Target, a DUF1492 domain-containing protein (residues unprefixed): MKAKDFFKTIKQLENQIESKRYMVQTYRTLAEGVRSPVYSDMPKSPNRQLEPMAEALIKAVEIEEEIKALEYELTQKRADVIDLISKLEKDHQIVLIKRYFEKKSWGEIAASMYYTERWIYKMHGTALKQLDELFSRVQLSSC

Starting antibody Fv (heavy chain H: and light chain L:, each numbered sequentially): VH: QVQLVQSGAEVKKPGASVKVSCKASGYTDDDYELHWVRQAPGQGLEWMGYIIPEYGSIKYNEKFRGKATMTSDTSASTAYMELSSLRSDDTAVYYCARALVPQLTMDYWGQGTTVTVSS VL: DIVMTQSPSTLSASVGDRVTITCKASQDIKNRLAWYQQKPGKAPKLLISDATTLQSGVPSRFSGSGSGTEFTLTISSLQPDDFATYFCQQFVNDTDTFGQGTKLEIK

Here is the predicted structure of the unmutated complex.
């Protein structure tokens, strides 16, 4: 696996978790949001309002458990790659952390480290090639 | 292996614009800079700028800022350079060249595109 | 802008000669210099990167030296295929600059 692919996997997990959190919020709002005064004129049955609210809550809980599993996986993958990054030259470590964990732009990284952007691209490329070598030698947490 | 194939020769009148393409094929996964270099008849090489398609980063030689516009289409593996407000002294051969990151030297060059600007 | 100045502008030499071309930078470019060869009607070809590193497929009679502001391309024994124009190029910062070129002609 290439280092760039591993960072993409981390990003995909982050996006999945964010999307699922939005879905949970939507289902919890549905479970709560049916108390408008306009509904006071509607016919009522003892169980009618409870069925849709209960189903929305059940779905929210299911998705919350999926989020916990994904968060565990994300934590393991981050720990694994950070361990490999720690074996690199210090400036290469800083470039990778700022890029992939702090989500900084190339210009922000260059300014903060007092390098030109082109030098940052060069360091990033070198760091990625060194990580690729480490990935080929080391088993990472797999699922 | 690696090939950079440029669009064909162009003849333009002063004031027109031209768009030169550079298609990459046979490529590796490595990040690269795609450079544009011009050479007027009987003259030396003049660096115009680069684009890094993966990141969308662009650097221009300030001489060509506002004259040249570099873009890329990563889905087509093609880079473009547009020259605006052409003058007769824009007559040149325009090369694209790639420089791999982290080496940064232009190890492969396109065949060149001749742009002729005449009244 | 970093100005790259080559000398001589034109050099006449015979097959078998040892030839030296000089490139001077207007400021310190460390070892961030490349040498290119160009024949008439053809695209340039990379010979040397990082001042001294010979590219794959380039004959060993080519060598580069120097650092800082002064650099040299040496051809130890000219061959007929070596008559061309030679350019140096700096890439130390975000922008590149070529030297004006040295035309190597048959004497």
């Amino acid at each position: 696996m290439k280092a760039k692919d591993f960072f993409k996997t981390i990003k995909q997990l982050e996006n999945q978790i964010e999307s699922k959190r939005y879905m949970v919020q939507t289902y919890r709002t549905l479970a709560e949001g049916v108390r408008s005064p306009v509904y006071s004129d509607m016919p009522k049955s003892p169980n009618r309002q409870l069925e849709p609210m209960a189903e929305a809550l059940i779905k929210a809980v299911e998705i919350e458990e999926e989020i916990k599993a994904l968060e565990y996986e994300l934590t393991q993958k981050r720990a694994d790659v950070i361990d490999l990054i720690s074996k690199l030259e210090k400036d290469h470590q800083i470039v990778l952390i700022k890029r992939y964990f702090e989500k900084k732009s190339w210009g922000e990284i260059a300014a903060s480290m007092y390098y030109t952007e082109r030098w940052i691209y060069k360091m990033h490329g070198t760091a990625l090639k060194q990580l690729d070598e480490l990935f080929s030698r080391v088993q990472l947490s797999s699922c | 292996q690696v090939q950079l194939v440029q669009s064909g020769a162009e003849v333009k009148k002063p004031g027109a614009s031209v768009k030169v393409s550079c298609k990459a094929s046979g490529y590796t996964d490595d990040d690269y800079e795609l450079h544009w270099v011009r050479q007027a008849p009987g003259q030396g090489l003049e660096w115009m700028g680069y684009i890094i398609p993966e990141y969308g980063s662009i650097k221009y030689n300030e001489k060509f800022r506002g004259k040249a516009t570099m873009t890329s289409d990563t889905s087509a593996s093609t880079a473009y350079m547009e020259l605006s407000s052409l003058r007769s002294d824009d007559t040149a051969v325009y090369y694209c060249a790639r420089a791999l990151v982290p080496q940064l030297t232009m190890d492969y060059w396109g065949q060149g595109t001749t742009v002729t600007v005449s009244s | 802008d970093i100005v790259m100045t080559q000398s001589p502008s034109t050099l006449s030499a015979s097959v078998g000669d040892r030839v030296t071309i000089t490139c001077k930078a207007s400021q310190d470019i460390k070892n961030r210099l490349a040498w290119y060869q160009q024949k008439p009607g053809k695209a340039p070809k990379l010979l040397i990167s990082d001042a001294t590193t010979l590219q794959s497929g380039v004959p060993s009679r080519f060598s580069g030296s120097g650092s800082g502001t002064e650099f040299t391309l040496t051809i130890s024994s000219l061959q007929p295929d070596d008559f061309a124009t030679y350019f140096c190029q700096q890439f130390v910062n975000d922008t590149d600059t070529f030297g004006q070129g040295t035309k190597l002609e048959i004497k």

Every structure and binding effect described here is computed, and none is measured.

## Candidate 1

H:Y55F alters a tyrosine resting against W106 and Y121, and L:D94Y replaces an aspartate contacting T116. The pair is expected to weaken binding greatly relative to the starting design, the initial baseline. No reliable complex emerges, so contacts cannot show which substitution is responsible.

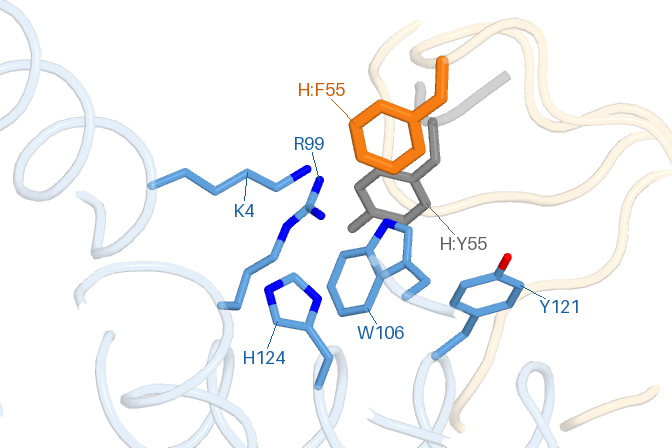
H:Y55F overlaid on the earlier pose, with the old side chain gray, the new one orange, and target residues K4, R99, W106, Y121 and H124 blue. Dashes in these pictures mark polar contacts in a single prediction; the description keeps to bonds found in a majority of the models.

## Candidate 2

H:D31I replaces an aspartate that forms a salt bridge with K4. The variant is predicted to bind more tightly and becomes the baseline. The isoleucine only grazes K4, H124 and L128, while H:Y55 gains contact with H124 and H:S57 loses its hydrogen bond to Y121. The benefit may be indirect, arising from better seating of H:Y55.

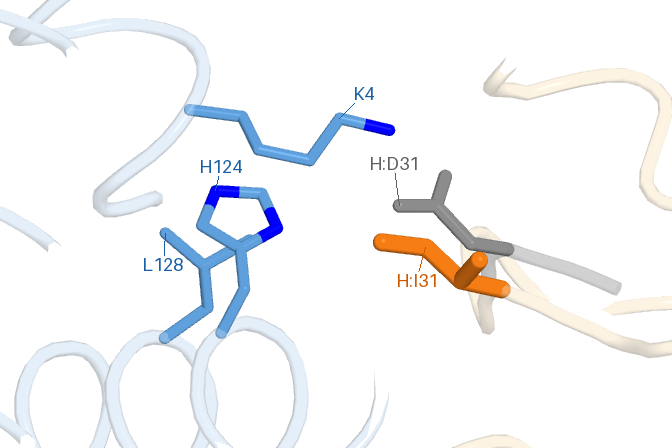
H:D31I with K4, H124 and L128.

## Candidate 3

H:Y55I and H:S57R replace residues that both lie against Y121; the tyrosine also contacts W106 and hydrogen-bonds to H124. The modelled binder is far looser than the baseline. H:I55 retains W106 and Y121 but loses H124, and H:R57 forms a salt bridge with E117. The new charge pair may be insufficient to replace the tyrosine's interactions.

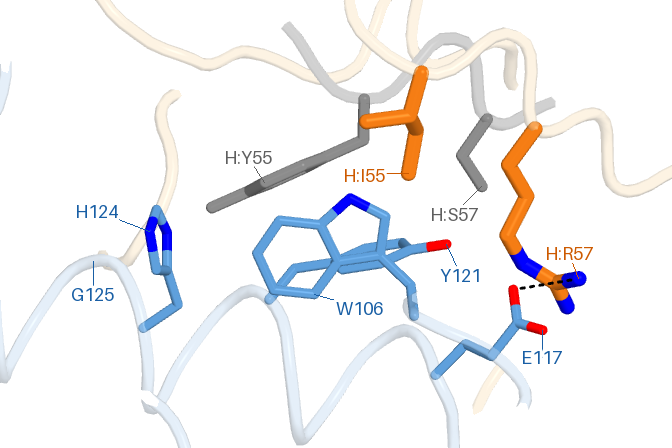
H:Y55I and H:S57R with W106, E117, Y121 and H124.

## Candidate 4

L:F91Y adds a hydroxyl to a ring in marginal contact with R118. Under this substitution, predicted binding is essentially unaffected, and the baseline stays. The tyrosine meets R118 just as lightly, suggesting that the hydroxyl is accommodated but finds no useful partner.

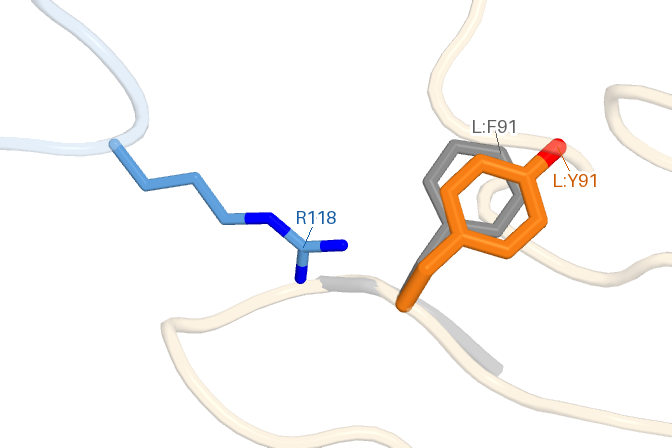
L:F91Y with R118.

## Candidate 5

H:E54D shortens the acid paired with K4, and H:S57A removes the hydroxyl from a serine contacting Y121. Together they are predicted to be roughly neutral for binding and are not retained. Both interactions survive, implying that neither the longer acid nor the hydroxyl is essential.

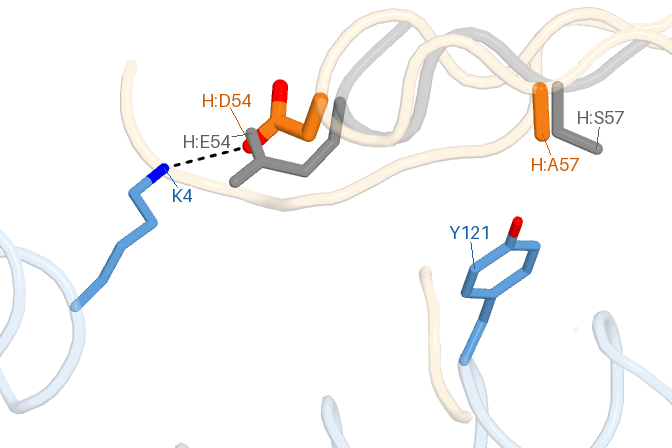
H:E54D and H:S57A with K4 and Y121.

## Candidate 6

H:I31L reshapes a residue skimming K4, H124 and L128, while H:L104V shortens one packed against K122. For this variant, computed binding strength falls below the baseline. H:L31 lightly contacts H124, G125 and L128, and H:V104 loses K122 and only brushes R118. Valine's shorter reach is a plausible cause, although its effect is not isolated.

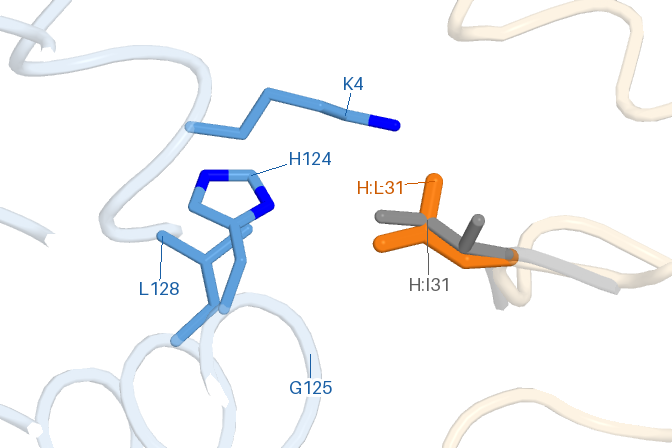
H:I31L with K4, H124, G125 and L128.

## Candidate 7

L:F91K puts lysine in place of the ring bordering R118. It is expected to weaken binding sharply relative to the baseline. The lysine brings a positive charge close to R118. Because tyrosine is tolerated here, charge repulsion, perhaps compounded by loss of the ring, is the likely explanation.

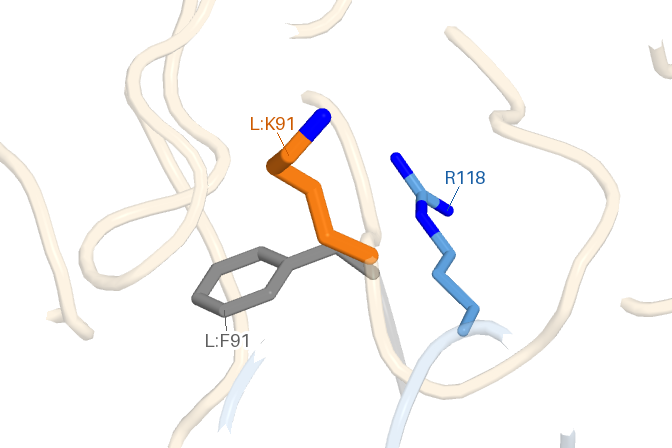
L:F91K with R118.

## Candidate 8

H:Y55W enlarges the residue engaging W106, Y121 and H124, and L:F91L replaces the ring beside R118. The variant is predicted to bind much less tightly than the baseline. Its placement on the target is uncertain, leaving no contacts to interpret. Tryptophan's bulk and lack of a hydroxyl may contribute.

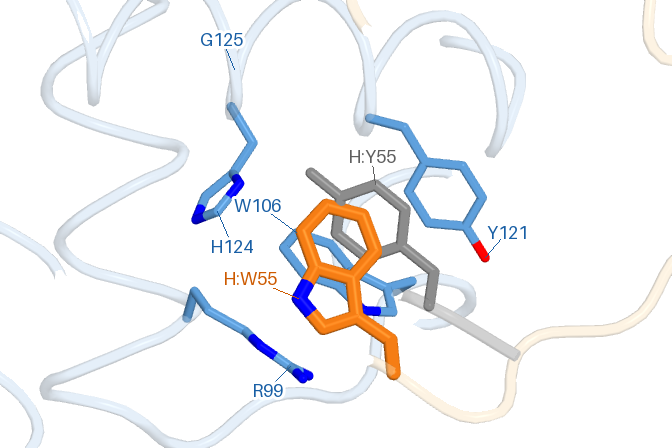
H:Y55W with R99, W106, Y121 and H124.

## Candidate 9

H:E33D shortens an acid paired with R118, while H:Y55W again replaces the tyrosine contacting W106, Y121 and H124. The prediction is a far looser binder than the baseline. No dependable binding geometry is obtained. H:Y55W, shared with the previous candidate, is suspect, but aspartate may also reach R118 poorly.

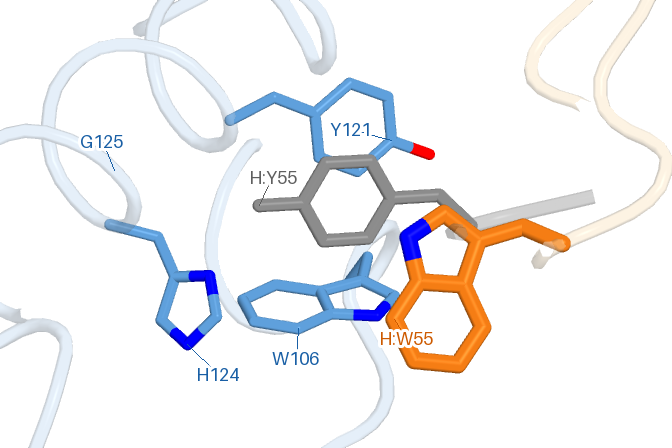
H:Y55W overlaid on the earlier pose, with W106, Y121, H124 and G125.

## Candidate 10

H:Q103E adds charge to a position with no stable target contact. L:R32Y replaces an arginine lying against W119 and near the similarly charged K122. With these substitutions, predicted binding is better, and both enter the baseline. H:E103 forms a salt bridge with K129, and L:Y32 preserves the W119 contact without repelling K122. Either change could help by better complementing this basic surface.

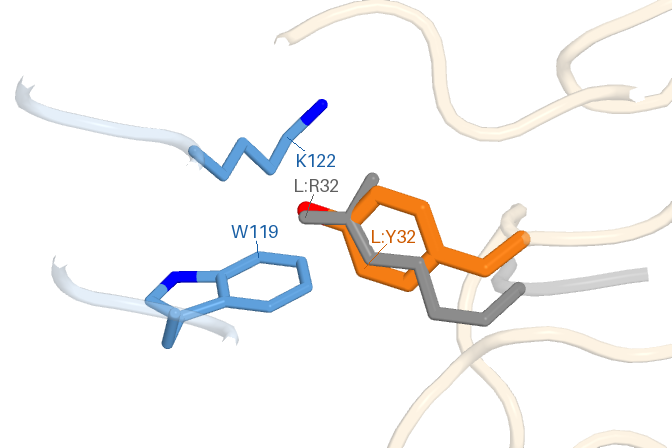
L:R32Y with W119 and K122.

## Candidate 11

H:Y55W replaces the tyrosine set against W106, Y121 and H124, and L:F91I replaces a ring now grazing R118 and W119. Applied to the baseline, the pair is predicted to be detrimental to binding. H:W55 keeps W106 and Y121 but loses H124, while L:I91 retains the light contacts. The H:E54 bridge to K4 and H:S57 packing against Y121 also disappear. New contacts from H:E33 to Y121 and H:L104 to R118 apparently do not compensate.

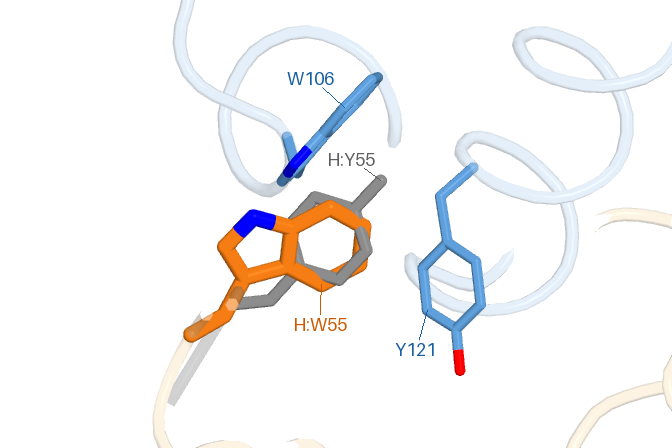
H:Y55W with W106 and Y121, the old binder overlaid on the new pose.

## Candidate 12

H:Y50E replaces a tyrosine resting against R118, and H:Y55T replaces the one engaging W106, Y121 and H124. Computed binding strength drops far below the baseline. The complex cannot be modelled reliably. Loss of aromatic surface at both positions is a possible cause, even though glutamate could in principle pair with R118.

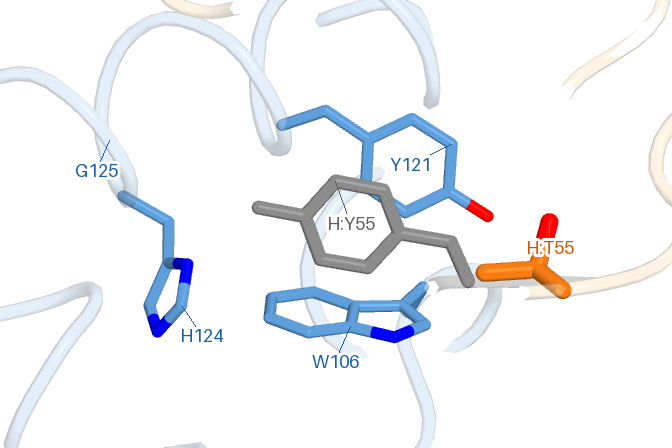
H:Y55T with W106, Y121, H124 and G125.

## Candidate 13

H:P102T replaces a proline that contacts K122, G125, T126 and K129 and makes a backbone hydrogen bond with K122. L:D94E lengthens an acid that touches and hydrogen-bonds to T116. The pair is expected to strengthen binding and is carried into the baseline.

H:T102 keeps the backbone bond and the packing against G125 and T126, while L:E94 contacts T116 without the hydrogen bond. H:L104 gains W119, but the H:E103 bridge to K129 and a backbone bond between H:D29 and K4 are lost. The heavy-chain loop may settle more favorably without proline, though the contacts do not clearly explain the gain.

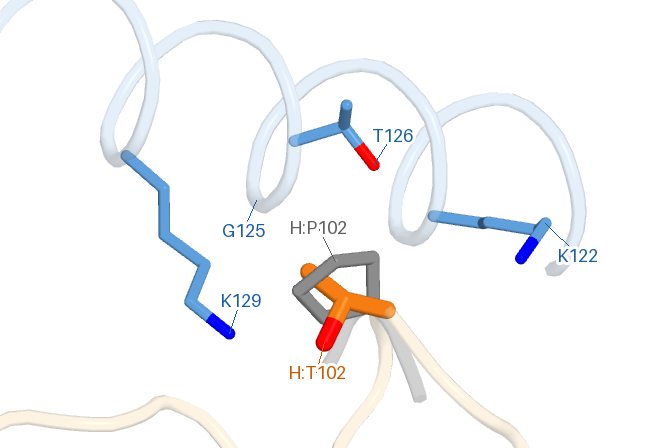
H:P102T with K122, G125, T126 and K129.

## Candidate 14

H:I31P replaces the residue skimming K4, H124 and L128, and H:T102I replaces the threonine contacting K122, G125 and T126. The variant is predicted to bind about as well as the baseline, which is kept. H:P31 only brushes K4. H:I102 retains the backbone bond to K122 and packs against G125 and K129, and H:D30 gains a salt bridge with K129. Tolerance plausibly reflects the peripheral location of H:31 and the preserved backbone bond at H:102.

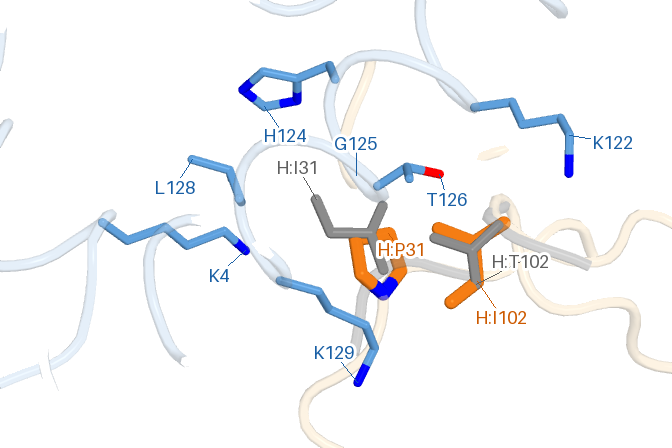
H:T102I and H:I31P with K4, K122, H124, G125, T126, L128 and K129.

## Candidate 15

H:E33L removes an acid paired with R118, and L:F91L replaces the ring bordering R118 and W119. The modelled binder is much looser than the baseline. H:L33 touches R118 without a salt bridge, and L:L91 has no persistent target contact. H:S57 exchanges packing for a hydrogen bond with Y121, and H:T102 gains one with K129. The lost charge pair probably matters, although L:F91L may contribute.

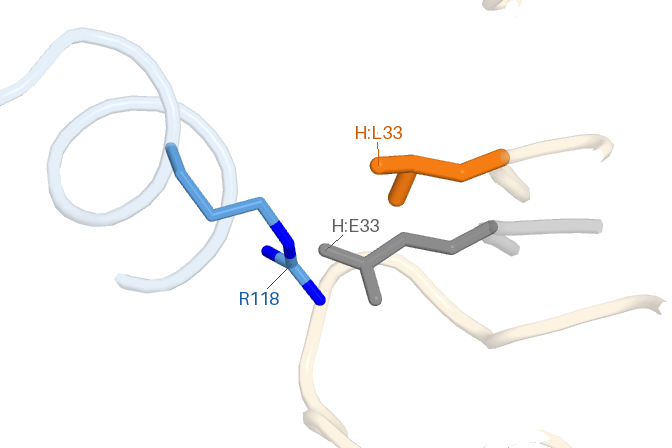
H:E33L with R118.

## Candidate 16

H:Y55W replaces the tyrosine contacting W106, Y121 and H124, while L:Y32F removes the hydroxyl from the ring against W119. Under these substitutions, predicted binding is far worse than the baseline. H:W55 retains only Y121, H:I52 and H:S57 lose their packing against it, and H:E54 loses its bridge to K4. L:F32 contacts W119 and K122, and salt bridges appear from H:E103 to K122 and K129 and from L:D50 to K122. Disruption around H:55 seems to outweigh these additions.

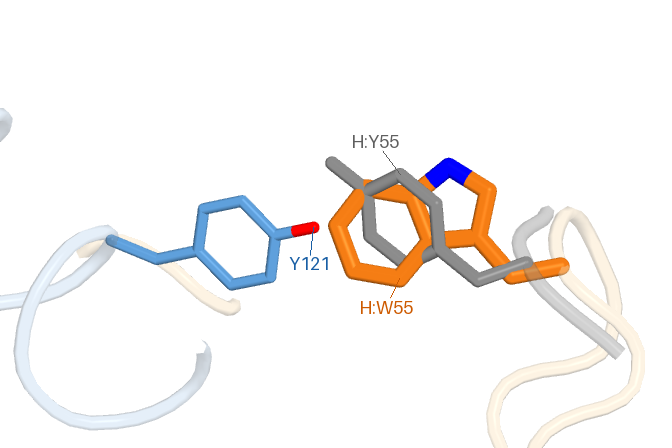
H:Y55W with Y121, the old binder overlaid on the new pose.

## Candidate 17

L:D96F replaces the light-chain aspartate paired with R118. Applied to the baseline, it is predicted to be strongly detrimental to binding. The phenylalanine and H:E33 now pack against R118, while H:Y50 loses that contact. Hydrogen bonds return between H:D29 and K4 and between H:S57 and Y121. This isolated substitution suggests that nonpolar contact cannot replace charge pairing at R118.

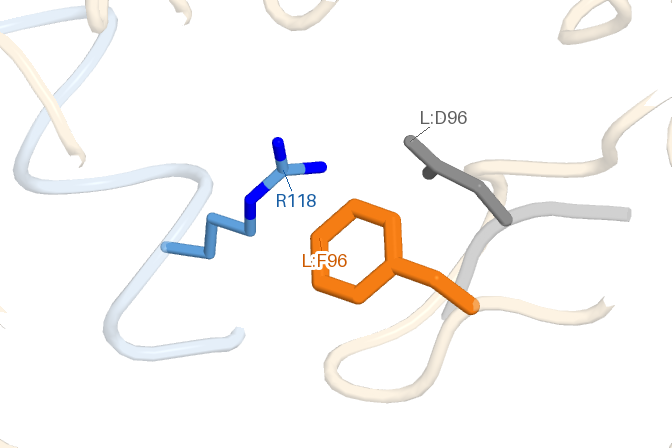
L:D96F with R118.

## Final design and target preferences

Candidate 13 is the best design overall, carrying H:D31I, H:P102T, H:Q103E, L:R32Y and L:D94E. It is predicted to bind far better than the starting design, with a confidently modelled interface.

Final sequence: VH: QVQLVQSGAEVKKPGASVKVSCKASGYTDDIYELHWVRQAPGQGLEWMGYIIPEYGSIKYNEKFRGKATMTSDTSASTAYMELSSLRSDDTAVYYCARALVTELTMDYWGQGTTVTVSS VL: DIVMTQSPSTLSASVGDRVTITCKASQDIKNYLAWYQQKPGKAPKLLISDATTLQSGVPSRFSGSGSGTEFTLTISSLQPDDFATYFCQQFVNETDTFGQGTKLEIK

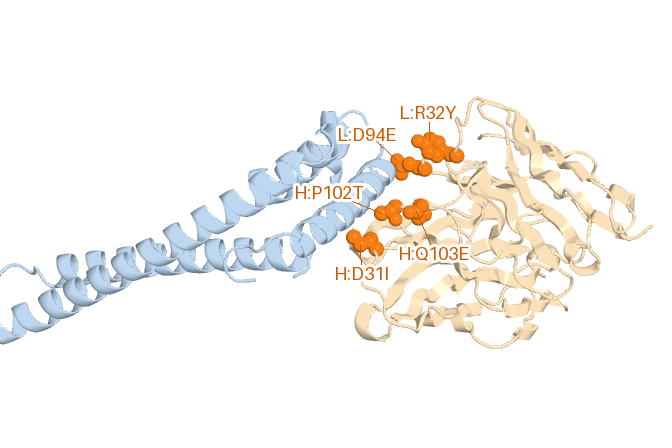
The final complex, with the target pale blue, the binder pale orange, and side chains differing from the start as orange spheres.

The predictions favor acids at H:33 and L:96 to pair with R118, with H:Y50 alongside and a backbone hydrogen bond from L:N93. The evidence is most direct for L:D96. Nearby, L:91 accepts phenylalanine or tyrosine.

They also favor tyrosine at H:55, where it fits against W106 and Y121 and hydrogen-bonds to H124. Every candidate replacing it fares worse, although each carries a second substitution. H:I52, H:V101 and a small residue at H:57 complete the packing around Y121, and either acid at H:54 pairs with K4.

Around W119 and K122, the preferred design has an uncharged aromatic at L:32 and leucine at H:104. H:102 keeps its backbone bond with threonine or isoleucine, and H:31 does better with isoleucine than aspartate. Glutamates at H:103 and L:94 belong to favorable pairs, but their individual value is unresolved.

The predictions argue against positive charge beside R118, nonpolar replacement of its acidic partners, and replacement of H:Y55, even when new salt bridges form elsewhere.